Substitutions in a minibinder against a Leptospira DMP19 domain protein

The target is the DNA mimic protein DMP19 C-terminal domain-containing protein from Leptospira santarosai.

Target sequence: MNNEEWFENNSGLGITEIVNLESQYRIDSLVCAIEQILLDKEENDEIEINEYELTVLAVEALEREVNNGGYLQFFGNSSQRFIPCILDCLHKIEANKTEEITKKAIHILNIEYKDDPESYIQEIEFRLEDNKIANKLSECDEKYHATMENIAELLFLFIKKHLNQFKVK

Starting binder, 71 residues: MNTPEFYEALEEYLRERGVRFTHIRQAFEILEELRDYSPEEALRRAIEILEEEGRLGYAKKVLKEYLEEIE

Modelled complex:
């Protein structure tokens, strides 16, 4: 309603400052700005991403990938790095409907973790070429969109609740 | 020609159906480059571009639904 304006972090605000803009901008744009800060931290500071920061990265990656190309895209590109943690991350933000659907999608993929990253990637690629798997994942995409669960708002609440755990400027 | 009223109606439709705002913005960038066409033709062409590029899958689905409602 009154908060339909899109936020762009042109001034380099920190996460606390961005959270304080809640009443002025679209929540999803604030979450995107916070995600970008965490991505920059992960890439440039070589400092470990903690479990709270990982939750934001993993859930935003799921949301972005599923809205762009479905679970097939989430599993099929670099976002697959979040497969081992995504269910825990969704649980932490209380995205219960999305967690249930994602659990079904991971079960459909039916892949066991492997210590060899190359073998893990190759097995995922092999499974995703199976049209039966692709069709079942498409059904999960439909359920994902039908939940209308507001992931951005749940993430924003999680960030506010745990703000002291976000170790950036 | 894509008027401000066209964009306002389309944004409301997409938002009510849960399209991510970043995907709304990207769709609108495409539509703005097609502003010399009628709204229906701009939508049809934008959908074709998204299909060819294989991106914004959910936004594309909702755009198709909108086009069917206004045709």
């Amino acid at each position: 309603m009154n908060n339909e304006e899109w936020f762009e972090n042109n001034s380099g605000l920190g996460i606390t400052e961005i959270v304080n803009l809640e009443s002025q901008y679209r929540i999803d744009s604030l979450v995107c700005a916070i995600e970008q800060i965490l991505l920059d931290k992960e890439e440039n500071d070589e400092i470990e991403i903690n479990e709270y920061e990982l939750t934001v990265l993993a859930v935003e990656a799921l949301e972005r990938e599923v809205n762009n190309g479905g679970y097939l895209q989430f599993f099929g590109n670099s976002s697959q790095r979040f497969i081992p943690c995504i269910l825990d991350c969704l649980h932490k933000i209380e995205a219960n409907k999305t967690e249930e659907i994602t659990k079904k999608a991971i079960h459909i993929l039916n892949i066991e973790y492997k210590d060899d990253p190359e073998s893990y990637i190759q097995e995922i690629e092999f499974r995703l070429e199976d049209n039966k798997i692709a069709n079942k994942l498409s059904e999960c995409d439909e359920k994902y969109h039908a939940t209308m669960e507001n992931i951005a708002e749940l993430l924003f609440l999680f960030i506010k609740k745990h703000l002291n755990q976000f170790k950036v400027k | 020609m894509n008027t401000p009223e066209f964009y306002e109606a389309l944004e409301e439709y997409l938002r009510e159906r849960g399209v991510r705002f970043t995907h709304i913005r990207q769709a609108f960038e495409i539509l703005e480059e097609l502003r010399d066409y009628s709204p229906e033709e701009a939508l049809r062409r934008a959908i074709e571009i998204l299909e060819e590029e294989g991106r914004l899958g959910y936004a594309k689905k909702v755009l198709k639904e909108y086009l069917e409602e206004i045709e």

All structures and effects on binding here are computed predictions, not measurements.

1. True or false: with G18L + L56E, the binder is predicted to bind less well than the starting design, our first template? True, much less well. In the template's loops, Gly18 grazes target Asn67 and Leu56 makes a backbone hydrogen bond to target Asn68. The variant has no reliable placement on the target, and this step cannot separate the effects of the two substitutions. Neither is kept.

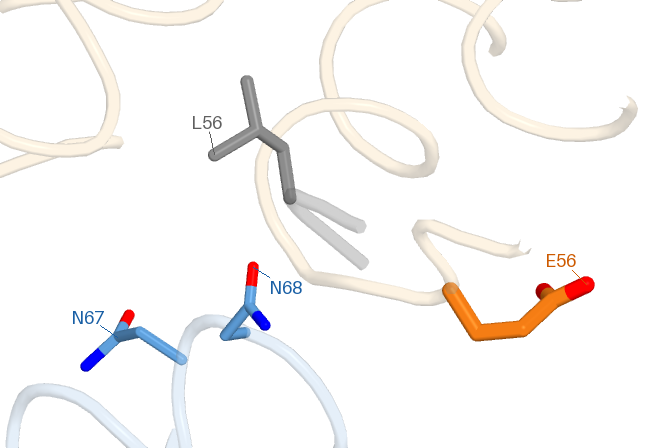
L56E laid onto the template's pose near target Asn67 and Asn68, with the old side chain gray, the new one orange and target residues blue. Dashes in these pictures mark polar contacts in a single prediction; the description keeps to bonds found in a majority of the models.

2. Does R17E + T22K improve predicted binding? No, it is roughly neutral. In binder helix 2, Lys22 keeps threonine's contact with target Trp6, reaches Cys32 and forms a salt bridge with Glu60. In helix 1, Glu17 skims target His145 and Met148, where arginine had no stable partner. The binder shifts: its Arg20 trades target Glu60 for Glu63 and leaves Arg64, and its Arg15 loses target Glu4. Gains and losses appear to cancel, and the template stays.

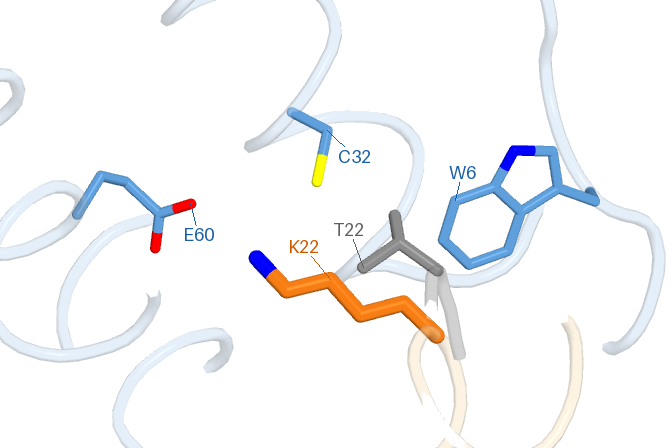
T22K with target Trp6, Cys32 and Glu60.

3. If I introduce R15D, does predicted binding go down? No, it goes up. Arg15, in binder helix 1, pairs with target Glu4 but lies near the positive target Arg26. Asp15 forms a salt bridge with Arg26 instead. Turning repulsion into attraction probably outweighs the new like charge nearby, target Asp28, and the lost contact between binder Phe21 and Arg26. This variant becomes the template.

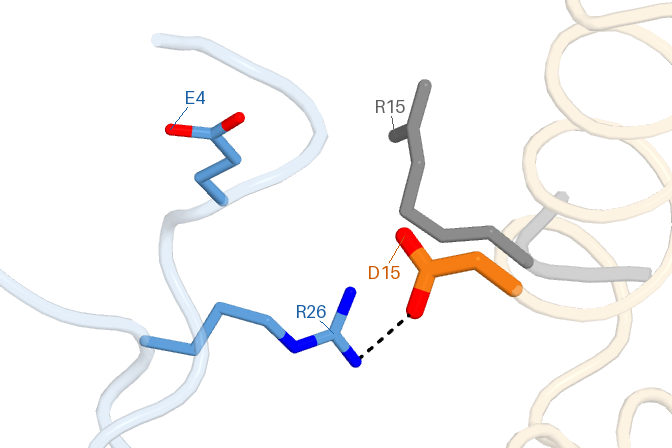
R15D with target Glu4 and Arg26.

4. Could you tell me whether I24V improves affinity? No, predicted affinity is steady. Ile24, in binder helix 2, rests against target Trp6, and the shorter valine loses that contact. Binder Thr22 picks up Trp6, and binder Phe21 exchanges target Asp28 for Arg26. These contacts may compensate, even though binder Asp15 loses its salt bridge and binder Arg20 leaves target Glu63. The template keeps Ile24.

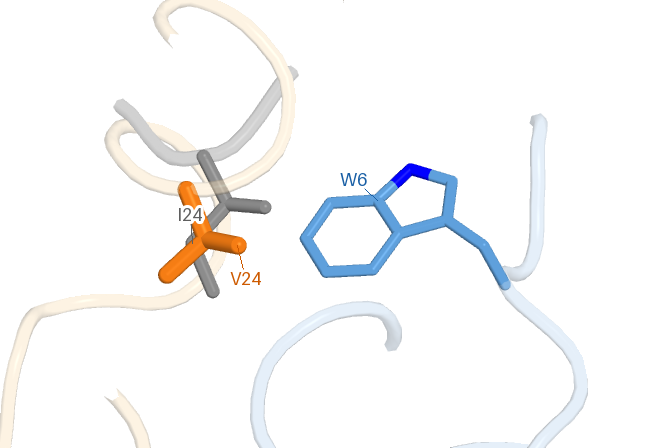
I24V with target Trp6.

5. Is F21I a gain, a loss or neutral for binding? A predicted loss. Phe21, in binder helix 2, spreads its ring across target Trp6, Asp28, Ser29 and Cys32. Isoleucine holds on to Trp6 and Asp28 and adds Arg26, but gives up Ser29 and Cys32. A smaller, branched side chain seems to fit the surface beside the tryptophan less well than a flat aromatic ring. Phe21 stays.

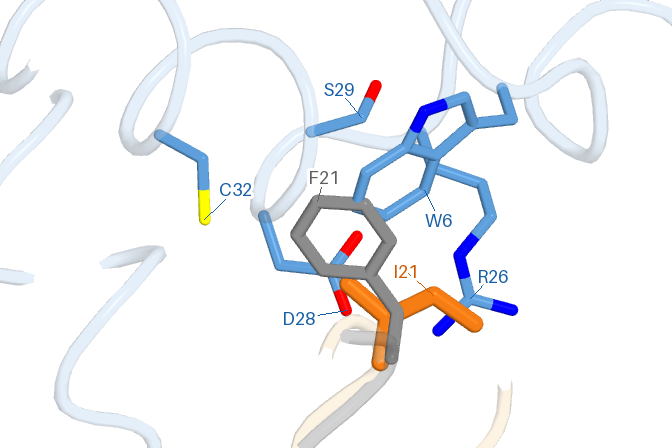
F21I with target Trp6, Arg26, Asp28, Ser29 and Cys32.

6. True or false: with D15E + T22W + I24F, the binder is expected to bind less well than the template? True, by a wide margin. In the template, Asp15 pairs with target Arg26, Thr22 brushes target Cys32 and Ile24 lies against target Trp6. The variant's position is uncertain. Two large rings in helix 2 might crowd this region, but no single substitution can be blamed. All are dropped.

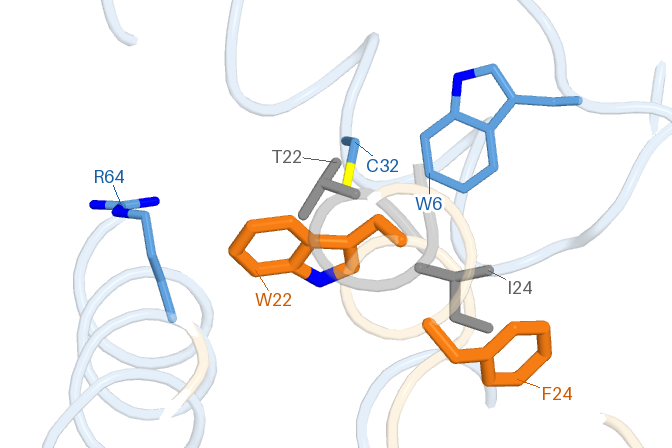
T22W + I24F with target Trp6, Cys32 and Arg64.

7. Does R20S + G57H improve binding? No, it makes predicted binding far worse. The binder's loop residue Arg20 forms a salt bridge with target Glu60 and lies along Glu63, Arg64 and Asn67. Gly57, in binder helix 4, hydrogen bonds backbone to backbone with target Asn68. No dependable pose emerges for the variant. Serine may be too short to replace arginine's packing, though the histidine could also contribute. The template is unchanged.

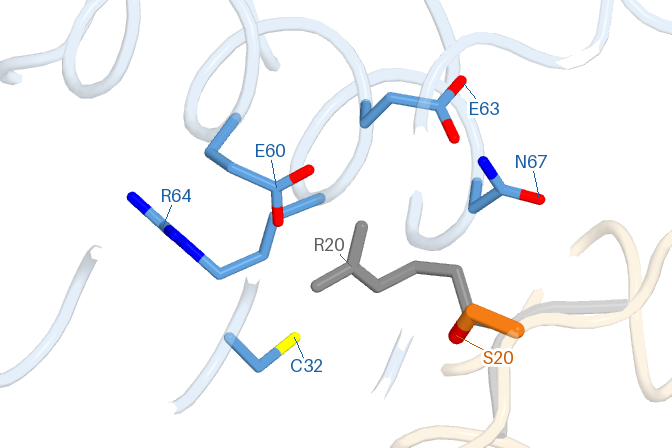
R20S laid onto the template's pose, with target Glu60, Glu63, Arg64 and Asn67.

8. So if I introduce D15Y + R20I + F21E, does binding go down? Yes, it is predicted to drop sharply. The binder gives up the charges that pair Asp15 with target Arg26 and Arg20 with target Glu60. It also puts an acid at position 21, where a ring lay beside target Trp6 and the negative Asp28. Any of these could hurt, and the modelled complex is too uncertain to say which. None is carried forward.

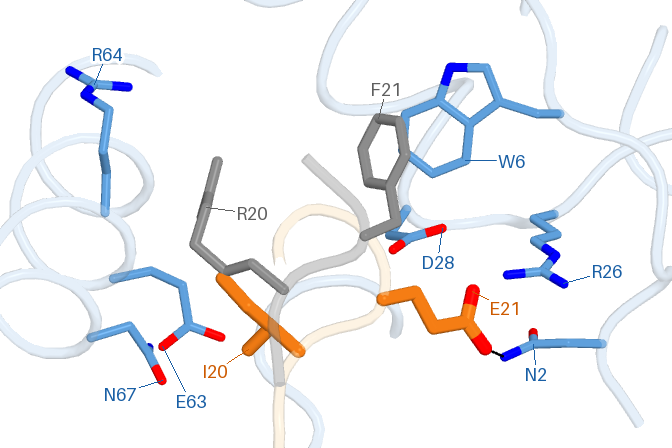
R20I + F21E with target Trp6, Arg26, Asp28, Glu63, Arg64 and Asn67.

9. Can you tell me whether R20H + L56T improves affinity? No, computed affinity falls steeply. Both positions are in binder loops: Arg20 pairs with target Glu60, and Leu56 makes a backbone hydrogen bond to target Asn68. Threonine could in principle keep such a bond, but its branching near the backbone may reshape the loop. Without a trustworthy pose, neither this nor a poor histidine fit can be confirmed. The template stands.

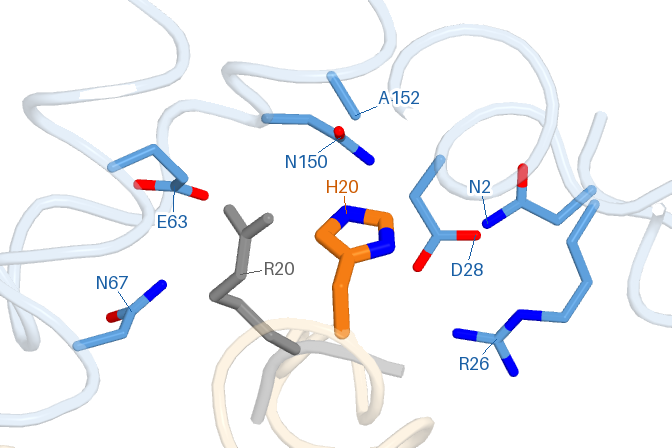
R20H with target Arg26, Asp28, Glu63, Asn67 and Asn150.

10. How would you label D15N + H23R: gain, loss or neutral? A large predicted loss. Asparagine lacks the charge that binder Asp15 offers target Arg26. In binder helix 2, His23 fits against target Asn67 and Asn68, and a long, positive arginine may suit that spot poorly. Both explanations are tentative, since the substitutions come together and the variant finds no clear placement. Both are set aside.

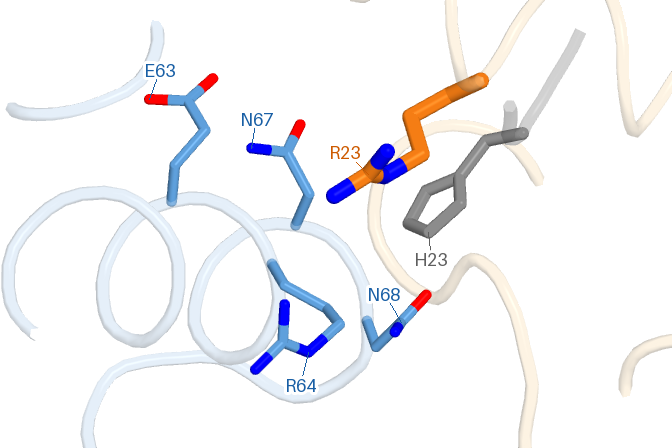
H23R with target Glu63, Arg64, Asn67 and Asn68.

11. True or false: with F21L, predicted binding falls below the template's? True, it is weaker. Binder Leu21 retains phenylalanine's contacts with target Trp6, Asp28 and Ser29 and adds Arg26, but misses Cys32. Binder Ile24 also comes away from Trp6. Together with step 5, this suggests that being hydrophobic is not enough here and that the ring's shape matters. The template keeps Phe21.

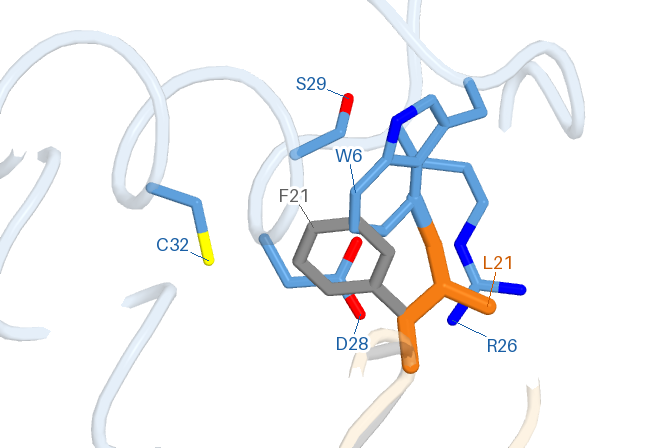
F21L with target Trp6, Arg26, Asp28, Ser29 and Cys32.

12. Does H23P improve binding to the target? No, modelled binding is much worse. The binder loses the histidine that rests on target Asn67 and Asn68, and it can no longer be placed with confidence. Proline also lacks a backbone amide hydrogen and restricts the chain, so it may distort helix 2 as well as remove the packing. His23 stays.

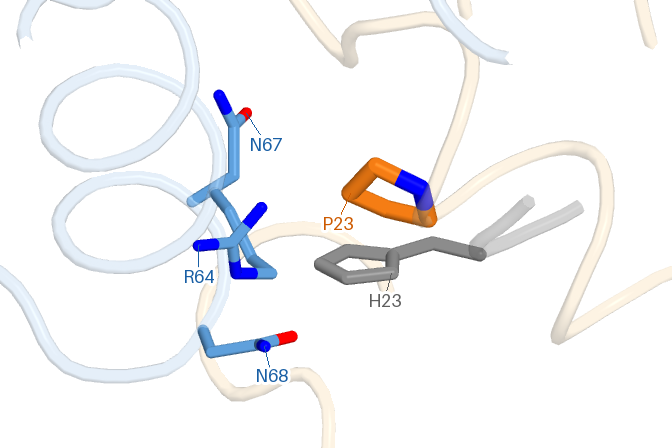
H23P with target Arg64, Asn67 and Asn68.

13. If I make R20K + F21Y + L56G, does predicted binding go down? Yes, a long way. Binder Arg20, the partner of target Glu60, is replaced by another positive residue, and binder Phe21, beside target Trp6, by another aromatic one. Glycine at 56 may loosen the binder loop that hydrogen bonds to target Asn68. With three changes and no settled pose, that remains a guess. The template carries on unchanged.

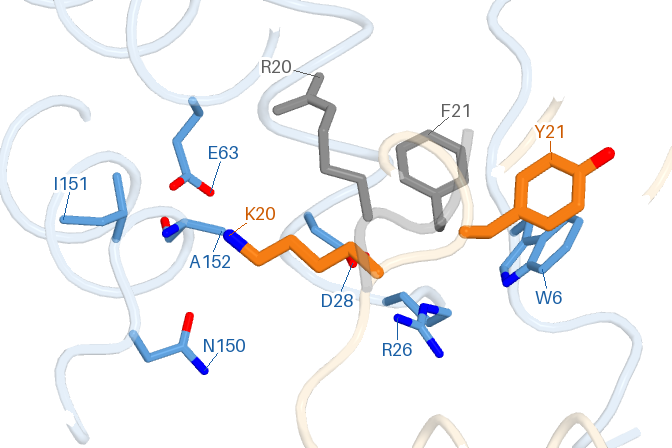
R20K + F21Y laid onto the template's pose, with target Trp6, Arg26, Asp28, Glu63 and Asn150.

14. Would you tell me whether E11D + G18L improves affinity? Yes, predicted affinity improves. In binder helix 1, Glu11 only grazes target Trp6 and Arg26, whereas Asp11 takes over the Arg26 salt bridge from binder Asp15. In the loop, Gly18 hardly meets target Asn67, whereas Leu18 settles against target Met148 and Asn150, plausibly burying more nonpolar surface. New backbone hydrogen bonds join binder Phe21 to target Asp28 and binder Gly57 to target Asn67. Neither substitution can take sole credit, and both enter the template. Leu18 being acceptable here casts suspicion on L56E in step 1, although the backgrounds differ.

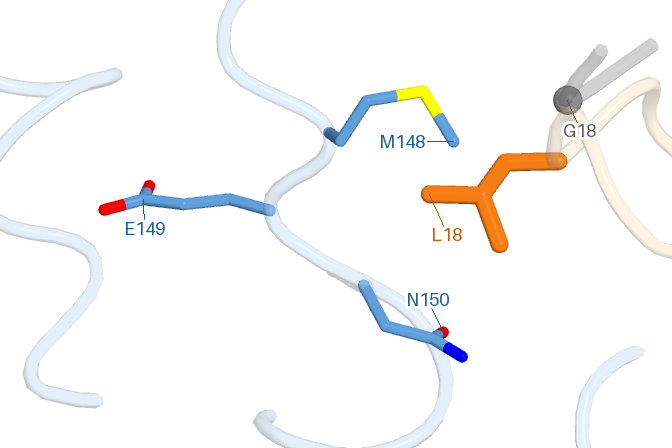
G18L with target Met148, Glu149 and Asn150.

15. Does R20L + F21Y + G57K count as a gain, a loss or neutral? A large predicted gain. Binder Leu20 keeps contact with target Glu63 and Asn67, shedding both arginine's salt bridge to Glu60 and its like-charge encounter with Arg64. Binder Tyr21 lies against target Trp6 and Arg26, leaving Asp28, Ser29 and Cys32. Binder Lys57 preserves the backbone bonds to target Asn67 and Asn68 while adding contact with Gly69 and a salt bridge to Asp141. Elsewhere in the binder, Asp15 takes target Arg26 back from Asp11, and Thr22 replaces Ile24 and Arg25 against target Trp6. Better charge matching may explain the gain, but the individual shares are unknown. All three join the template.

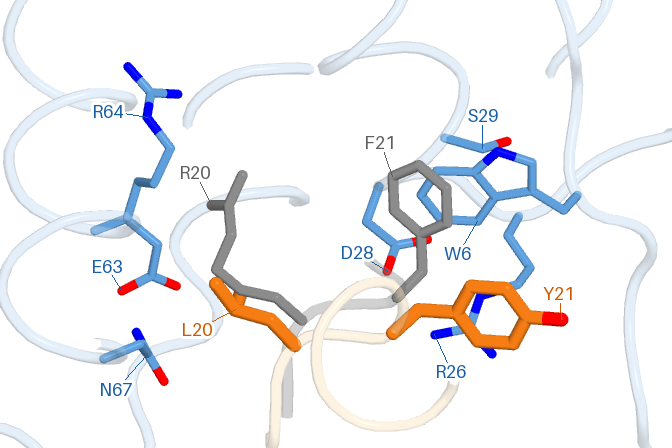
R20L + F21Y with target Trp6, Arg26, Asp28, Glu63, Arg64 and Asn67.

16. True or false: with Y58Q, the binder is predicted to bind less well than the template? True, far less well. In binder helix 4, Gln58 keeps tyrosine's backbone bond to target Asn67 and its packing against Asn67 and His145, and even adds a hydrogen bond to His145. The contacts alone do not explain the loss. Perhaps the broad, rigid ring covers this surface better than a flexible amide does. Tyr58 stays.

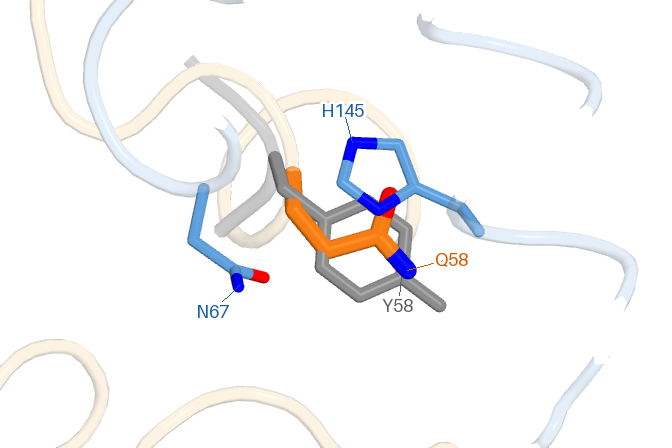
Y58Q with target Asn67 and His145.

17. Does R17V improve binding? No, predicted binding becomes much worse. Arg17, in binder helix 1, has only a glancing contact with target Met148, too little to explain why the variant lacks a reliable pose. Glutamate is tolerated here in step 2, alongside T22K, so valine's poor fit to helices may matter more than the lost charge. The template keeps Arg17.

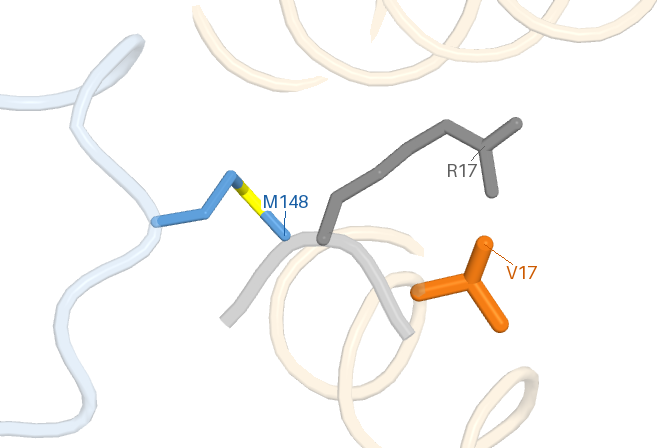
R17V laid onto the template's pose, with target Met148.

The best design overall is the template from step 15. It carries E11D + R15D + G18L + R20L + F21Y + G57K, has a confidently modelled interface and is predicted to bind far better than the start.

Final sequence: MNTPEFYEALDEYLDERLVLYTHIRQAFEILEELRDYSPEEALRRAIEILEEEGRLKYAKKVLKEYLEEIE

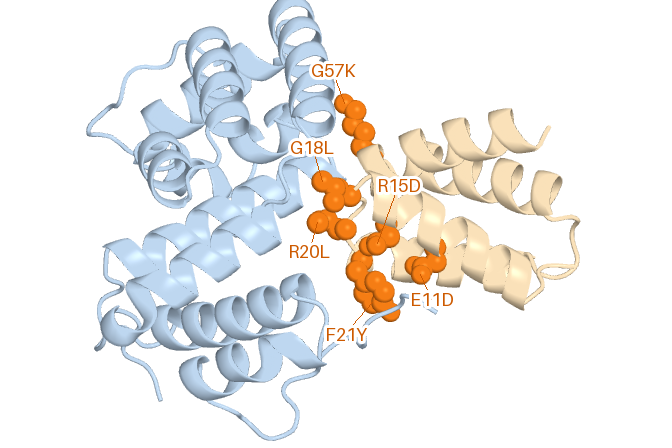
The whole final complex, with the target pale blue, the binder pale orange and the side chains that differ from the start as orange spheres.

Around target Trp6 and Arg26, the predictions favor an aromatic ring at binder position 21, supported by Thr22, and an aspartate at 15 to meet the arginine. In the binder's loop, they favor leucine at 18 against target Met148 and Asn150, and leucine at 20 against target Glu63 and Asn67, though each is tested only with other substitutions. Target Asn67 and Asn68 are held by binder His23 and by backbone hydrogen bonds from positions 56 to 58. There the favored combination is Leu56, a lysine at 57 reaching target Asp141, and a tyrosine at 58 against target His145.

The predictions argue against a positive charge at binder position 15, aliphatic replacements for the ring at 21, glutamine at 58, and helix-unfriendly residues such as valine at 17 or proline at 23. Every variant that replaces Leu56 also fares badly, though always alongside other changes, so that leucine is best left in place.